Nanobody mutations against a type IV pilus biogenesis protein

The starting design is a 113-residue nanobody that sits against several strands and neighbouring loops of a type IV pilus biogenesis protein from Rhodobacterales, possibly a single domain of it. Every structure and binding effect here is computed, not measured.

Target: MTQSTPAPSNATTAQAATQENTLPLTGVTLIGTVIAPSGPTAFVRLARGAVKRVTPGDRINGAIVAAIGEGTLHLQRGSSVTALTMPGS

Starting nanobody: EVQLVESGGGVVQPGGSLRLSCVASRIISSSNPMAWYRQTPGNQRDWLATIIAGNIQAYADSVKGRFTVSRDNAKNTVYLQMNSLRPEDTALYYCRDLTGDYWGQGTLVTVSS

Predicted structure:
């Protein structure tokens, strides 16, 4: 289940002007988190199946990896936050 | 370009408190994710705390309950309130703007035993 309710967008114009920053996060799955003294790390599976290791400041489909907690990842575009949690079964 | 300037560091005794400030050189979005790190000589920078949109905060276990990150949008400033300071908190403290990957120059905190 997606948690955020995105603001309505002008799909034709806004997507063309900001396509890289508004790419969907569908298919992106949080598969793990590690909290270490140097900082938190999250592991995500991208839509094509590749696994990416991310830390705060990295980007996924144009969204910023903003915060990582135990089993959670917050991605941010502008003021809009999308929370990913470890998948159910 | 954004320049970040940390301030508020100094010498304090164990058990003391300090409030660090991080001021950006131009107004940035009040929702920009901002983080605090610290570094001791010979080591990599350690993450301490992050504040993001919606006032969501995250803390490293080593500082949870003692440090609080906050933001004053009117002053374009992020704060780190540090309480119950210990000698192992002695370090150079940095703020970071995650949107542009900007870092400040750091402010030194010394907790003398």
């Amino acid at each position: 289940m997606t948690q955020s309710t995105p603001a309505p967008s002008n799909a034709t114009t806004a997507q063309a002007a900001t396509q890289e920053n508004t790419l969907p996060l569908t298919g992106v799955t949080l598969i793990g988190t590690v909290i270490a003294p140097s900082g938190p790390t999250a592991f995500v599976r991208l839509a094509r199946g590749a696994v990416k290791r991310v830390t705060p400041g990295d980007r996924i489909n144009g969204a910023i990896v903003a915060a990582i907690g135990e089993g959670t990842l917050h991605l941010q575009r502008g003021s809009s936050v999308t929370a990913l949690t470890m998948p159910g079964s | 370009e954004v320049q970040l300037v940390e301030s508020g560091g100094g010498v304090v005794q164990p058990g003391g408190s300090l409030r660090l400030s991080c001021v950006a050189s131009r107004i940035i979005s009040s929702s920009n994710p901002m983080a605090w790190y610290r570094q001791t000589p010979g080591n990599q920078r350690d993450w301490l705390a992050t504040i993001i949109a919606g006032n969501i905060q995250a803390y490293a276990d080593s500082v949870k309950g003692r440090f609080t990150v906050s933001r004053d949008n009117a002053k374009n400033t992020v704060y780190l309130q540090m309480n119950s300071l210990r000698p192992e908190d002695t370090a150079l403290y940095y703020c970071r703007d995650l949107t542009g990957d900007y870092w400040g120059q750091g402010t030194l905190v010394t907790v003398s035993s």

Numbering runs sequentially along each chain, not by an antibody scheme. In CDR1, S31 hydrogen-bonds through backbone to target Q76, and P33 lies on target A66 and Q76. CDR2 covers target A66, A67, H74 and S79, and also bonds to Q76. CDR3 reaches target P56, G57, R59, I64 and A66, while framework D46 and W47 rest around target P37 to P40. All mutations are in the nanobody, and the parent is the best design so far.

Trial 1. Carrying I56T, the complex is predicted to be less stable than the parent. This CDR2 isoleucine rests on target H74, whereas the threonine variant has no reliable pose. Threonine keeps the branching but is smaller and polar, so the spot may prefer hydrocarbon.

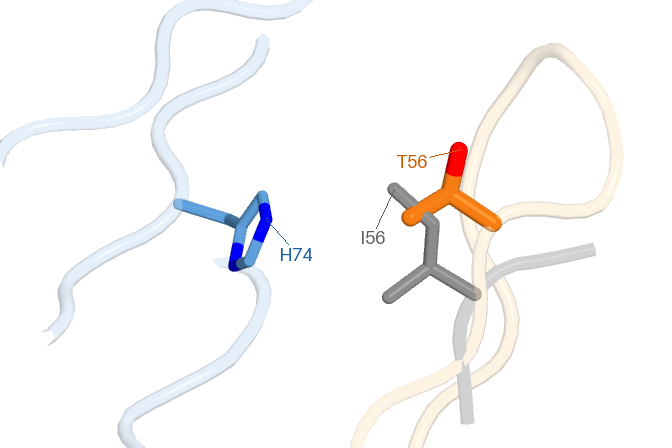
I56T beside target H74, with the old side chain gray, the new one orange and target residues blue. Only one of the repeated predictions is pictured each time, with dashes for its possible hydrogen bonds; the text counts only contacts that most of the models share.

Trial 2. With I52L, the binder may well bind far more avidly, going by the prediction. In CDR2, isoleucine touches target A66, A67 and H74, while leucine trades A67 for V81. Moving the branch one carbon outward probably suits this largely nonpolar strand surface. The surroundings shift too: framework Y37 bonds to the backbone of target P56, and W47 gains target P56 and A67. Binder P33 leaves target A66, and L98 leaves target P56 and G57. This becomes the parent.

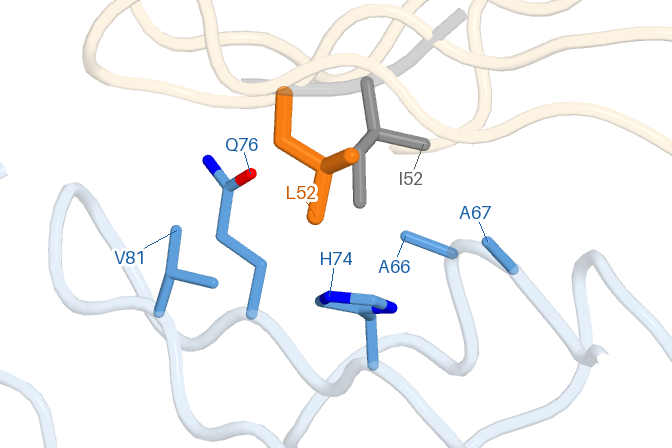
I52L among target A66, A67, H74, Q76 and V81.

Trial 3. Once T99Q is in place, the binder is predicted to bind more tightly. Both residues make a backbone hydrogen bond from CDR3 to target R59, but glutamine also lies against target I64, plausibly thanks to its longer reach. Neighbouring L98 gains its own backbone bond to R59. The parent now carries I52L and T99Q.

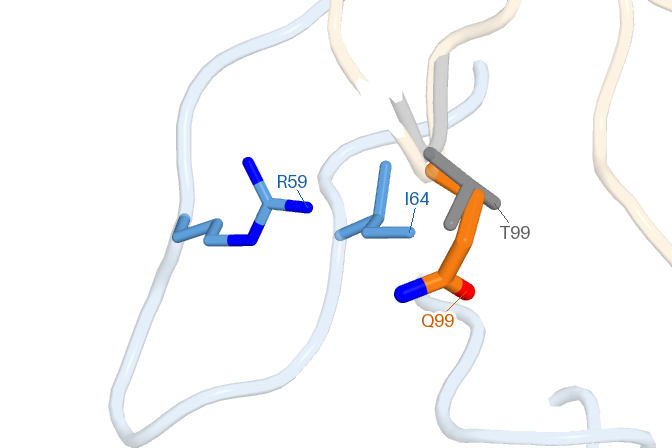
T99Q with target R59 and I64.

Trial 4. A quick pass on I56A with Q99T predicts much weaker binding. Alanine gives up the contact I56 now makes with target V81, threonine keeps the bond to target R59 but loses I64, and binder L52 comes off target H74. Q99T undoes the previous gain, and the shorter side chain at 56 may add to the cost.

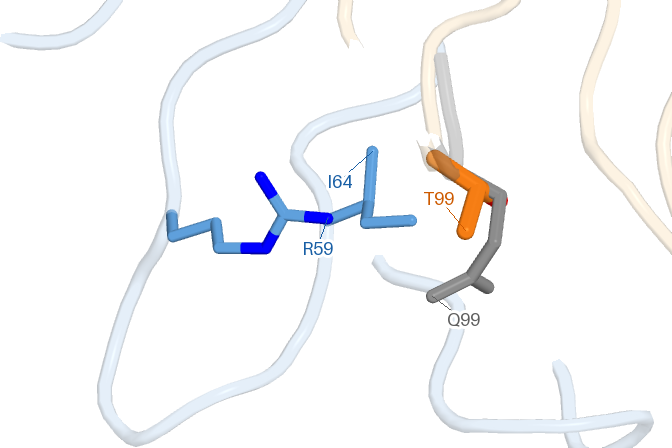
Q99T with target R59 and I64.

Trial 5. Carrying L52Y and R96Y, the modelled complex appears far less stable than the parent. Leucine fits against target A66, H74 and V81, while R96 in CDR3 now only grazes target P56 and G57. The double mutant has no dependable pose. A ring may crowd the leucine site, but the two effects cannot be separated.

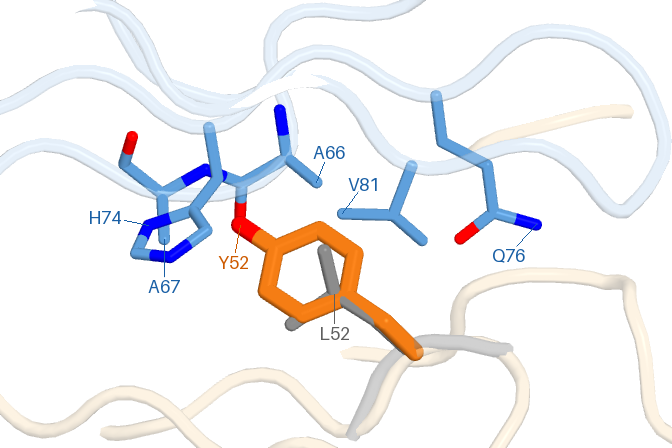
L52Y laid onto the parent's pose, with target A66, A67, H74, Q76 and V81.

Trial 6. With R96S, expect the binder to bind much less avidly. Serine leaves the placement uncertain, a large effect that arginine's faint contact with target P56 and G57 does not explain. Arginine might support the shape of CDR3.

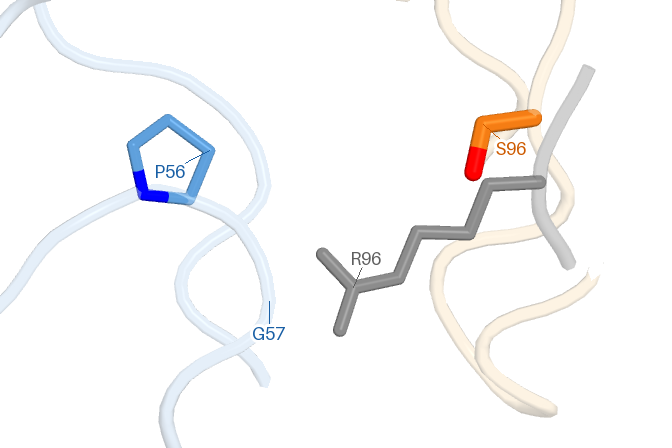
R96S near target P56 and G57.

Trial 7. Once A53P goes in, predicted binding is far looser. This CDR2 alanine bonds through backbone to target Q76 and touches S79. Proline touches target Q76, S79 and V81 but loses the bond, and binder L98 loses its bond to target R59. Proline has no backbone NH and restricts the loop, which likely outweighs the added packing.

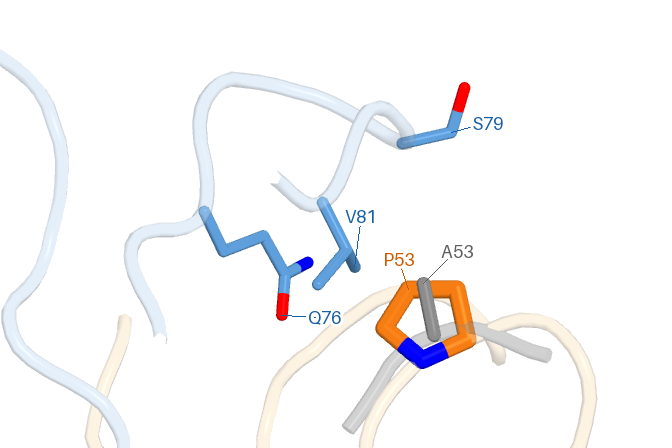
A53P with target Q76, S79 and V81.

Trial 8. A first look at Q99R suggests a drop in computed binding. Arginine keeps both the backbone bond to target R59 and the packing on I64, although binder L52 loses target H74. A positive charge beside R59 may be unwelcome, but the local contacts do not settle it.

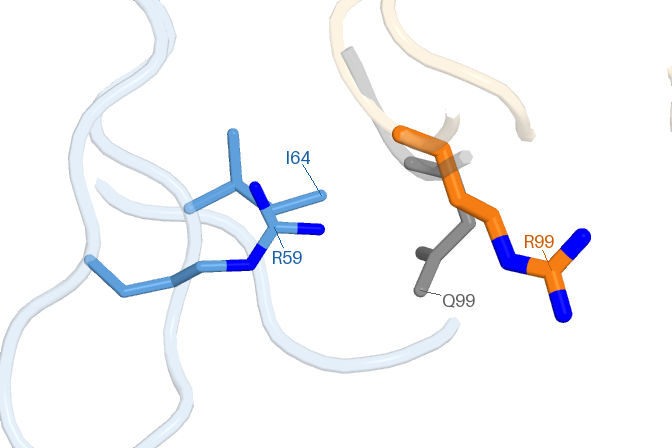
Q99R with target R59 and I64.

Trial 9. Carrying T50K and L52M, the complex is computed to be far less stable. In the parent, CDR2 T50 sits on target A66 and hydrogen-bonds to its backbone, with L52 covering A66, H74 and V81. The variant finds no convincing pose. Lysine could be too long for that close approach, or methionine too floppy, and neither is tested alone.

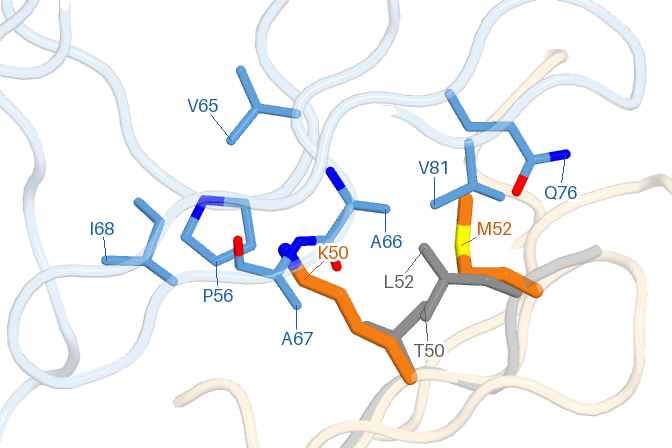
T50K and L52M laid onto the parent's pose, with target P56, V65, A66, A67, I68, Q76 and V81.

Trial 10. With R96N, the binder may well bind far less avidly, as modelled. The light touch on target P56 and G57 again gives way to an uncertain pose. Asparagine and serine are both short and neutral, so arginine's length or charge may matter.

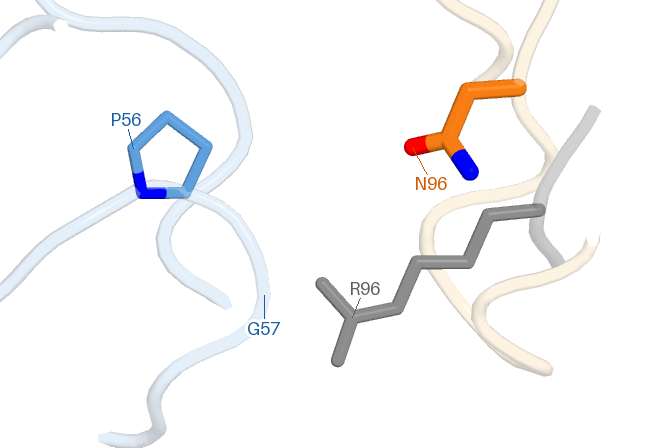
R96N near target P56 and G57.

Trial 11. Once L52F is introduced, the binder is predicted to bind far more loosely. Leucine's fit on target A66, H74 and V81 is replaced by no trustworthy pose. Phenylalanine is also hydrophobic, so its bulk and flat shape are the likely trouble.

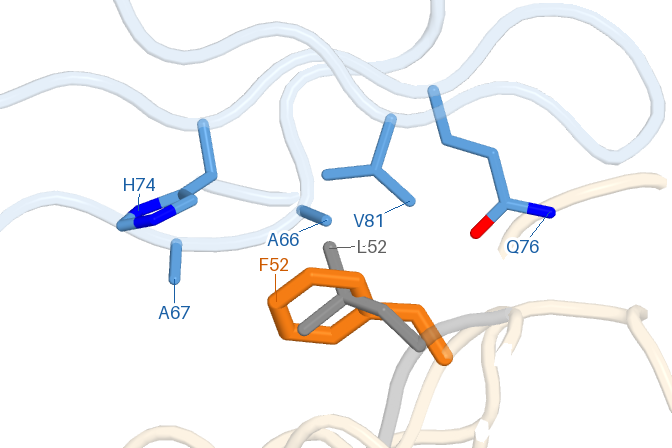
L52F among target A66, A67, H74, Q76 and V81.

Trial 12. A quick pass on T50S with L98R points to a large predicted loss of binding. The parent's T50 grips target A66, while L98 covers target I64 and A66 and bonds to R59. The variant cannot be placed reliably. Serine drops a methyl group and arginine brings charge to a nonpolar patch, and either could be responsible.

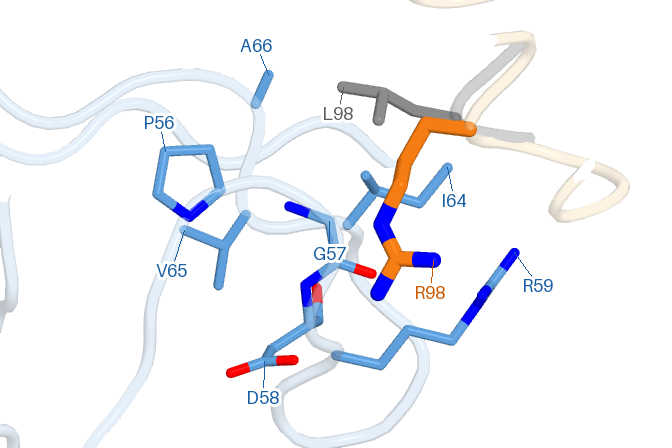
L98R laid onto the parent's pose, with target P56, G57, D58, R59, I64, V65 and A66.

Trial 13. Carrying N32G, the modelled complex appears less stable than the parent. Either residue at this CDR1 position only brushes target Q76, but with glycine, binder L98 loses its bond to target R59. Local contacts explain little here, though glycine may loosen the loop.

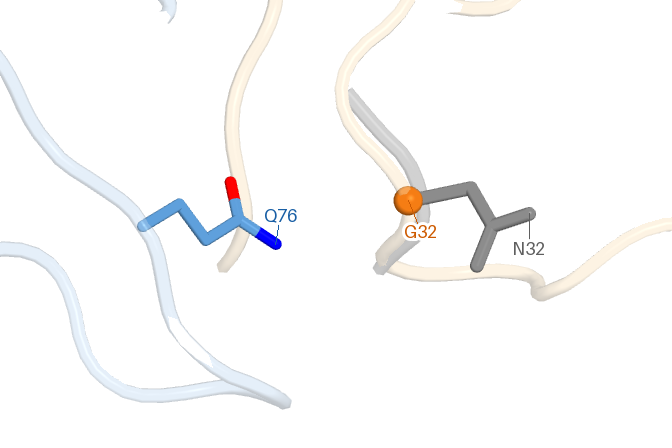
N32G near target Q76.

Trial 14. With P33T and L98E, expect much less avid binding. P33 lies on target I64 and Q76, and L98 on target I64 and A66, but the variant has no well-defined pose. Both mutations put polar groups beside I64, which may be costly, though their shares are unknown.

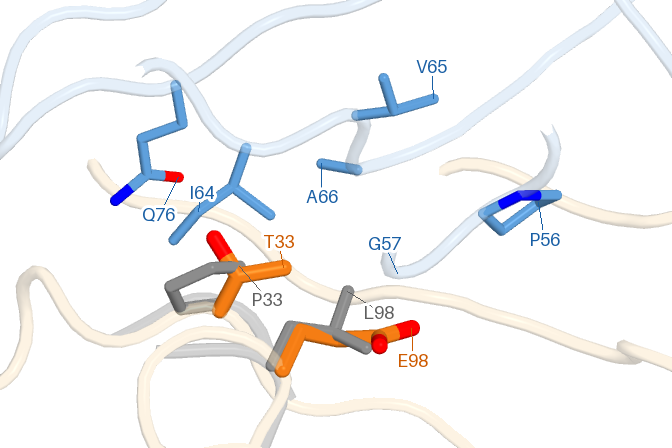
P33T and L98E laid onto the parent's pose, with target P56, G57, I64, V65, A66 and Q76.

Trial 15. Once Q57K and L98M are in place, the binder is predicted to bind more tightly. Binder position 57 in CDR2 makes no lasting contact before or after. Methionine keeps leucine's contacts with target R59, I64 and A66 and adds P56. Its longer, flexible chain is a plausible reason, but an indirect effect of lysine cannot be excluded. Both mutations join the parent.

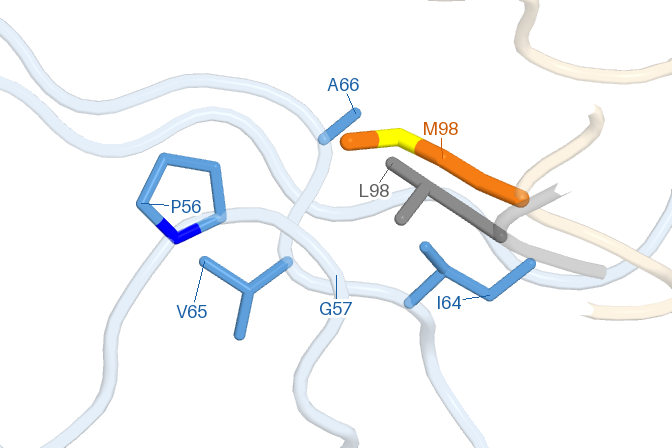
L98M with target P56, G57, I64, V65 and A66.

Trial 16. On a quick pass, I56V looks about neutral for predicted binding. Isoleucine rests on target V81, while valine only skims target H74, so that V81 contact seems dispensable. Set against threonine's result in the starting design, this hints that nonpolar character matters more than reach. The parent keeps I56.

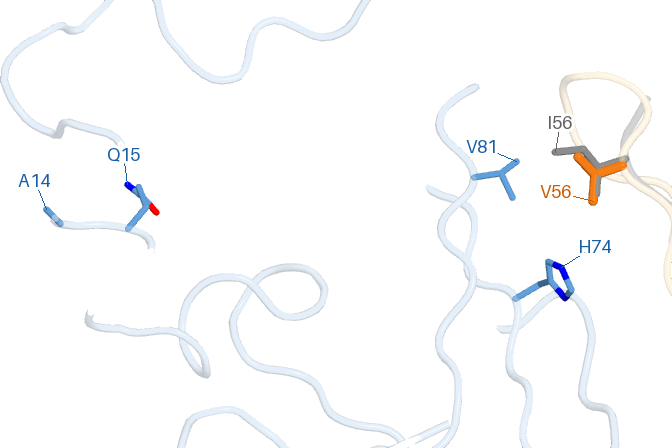
I56V with target A14, Q15, H74 and V81.

Trial 17. Carrying L52R, the complex is predicted to be far less stable. Arginine touches and hydrogen-bonds to target H74 but abandons A66 and V81. Binder P33, I56 and M98 also lose target I64, V81 and A66, respectively. One polar bond apparently cannot repay that much hydrophobic packing.

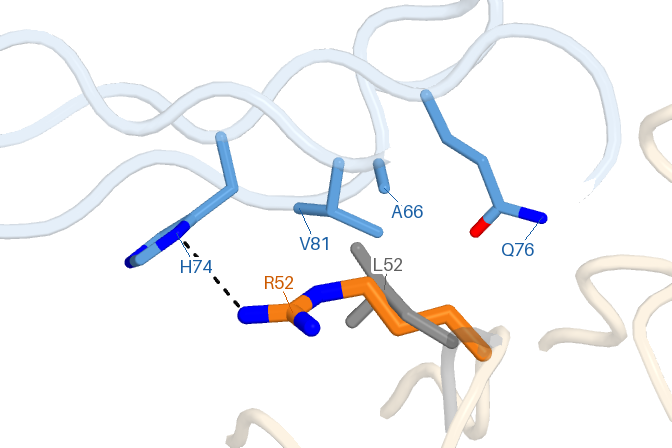
L52R with target A66, H74, Q76 and V81.

Trial 18. With P33G, the binder may well bind far less avidly, by the same calculation. Proline lies against target I64 and Q76, while glycine yields no credible pose. Losing the ring probably removes both a packing surface and a brace for CDR1.

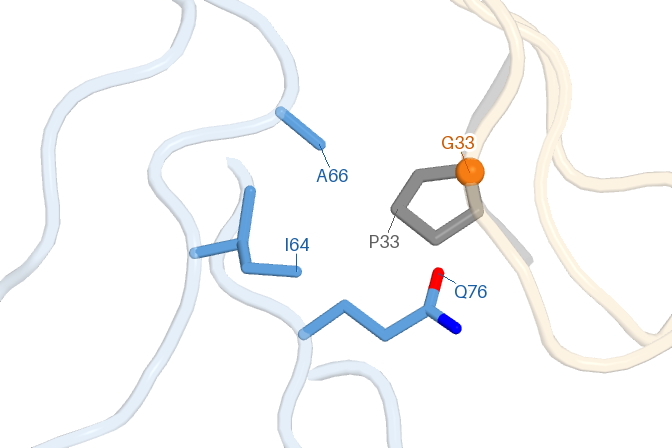
P33G laid onto the parent's pose, with target I64, A66 and Q76.

The best design overall comes from trial 15 and carries I52L, Q57K, L98M and T99Q. It is predicted to bind far better than the start, with a confidently modelled interface.

Final nanobody: EVQLVESGGGVVQPGGSLRLSCVASRIISSSNPMAWYRQTPGNQRDWLATILAGNIKAYADSVKGRFTVSRDNAKNTVYLQMNSLRPEDTALYYCRDMQGDYWGQGTLVTVSS

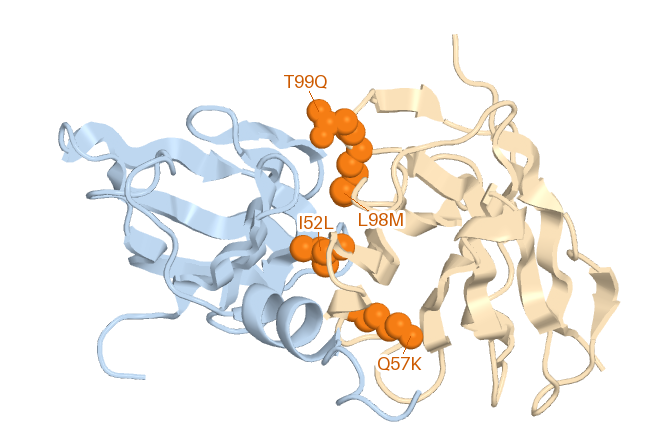
The final complex, with the target pale blue, the binder pale orange and side chains that differ from the start as orange spheres.

The predictions favor well-fitted nonpolar side chains over the target's strands. Binder position 52 does best with leucine across target A66, H74 and V81, and position 56 takes isoleucine or valine. P33, M98 and Q99 gather around target I64, where glutamine beats threonine and arginine at 99. Methionine at 98 is supported only together with K57.

Hydrogen bonds involving backbone frame this packing: binder S31 and A53 to target Q76, T50 to A66, Y37 to P56, Q44 to S38, and M98 and Q99 to R59. Framework W47 covers target P40, P56 and A67. Binder D61 sits near the like-charged target E70, a possible liability left untested.

The predictions also favor keeping R96 despite its scant contact. They argue against rings or arginine at 52, proline at 53, threonine at 56, glycine at 32 or 33 and, less certainly because those mutations came in pairs, charge at 50 or 98.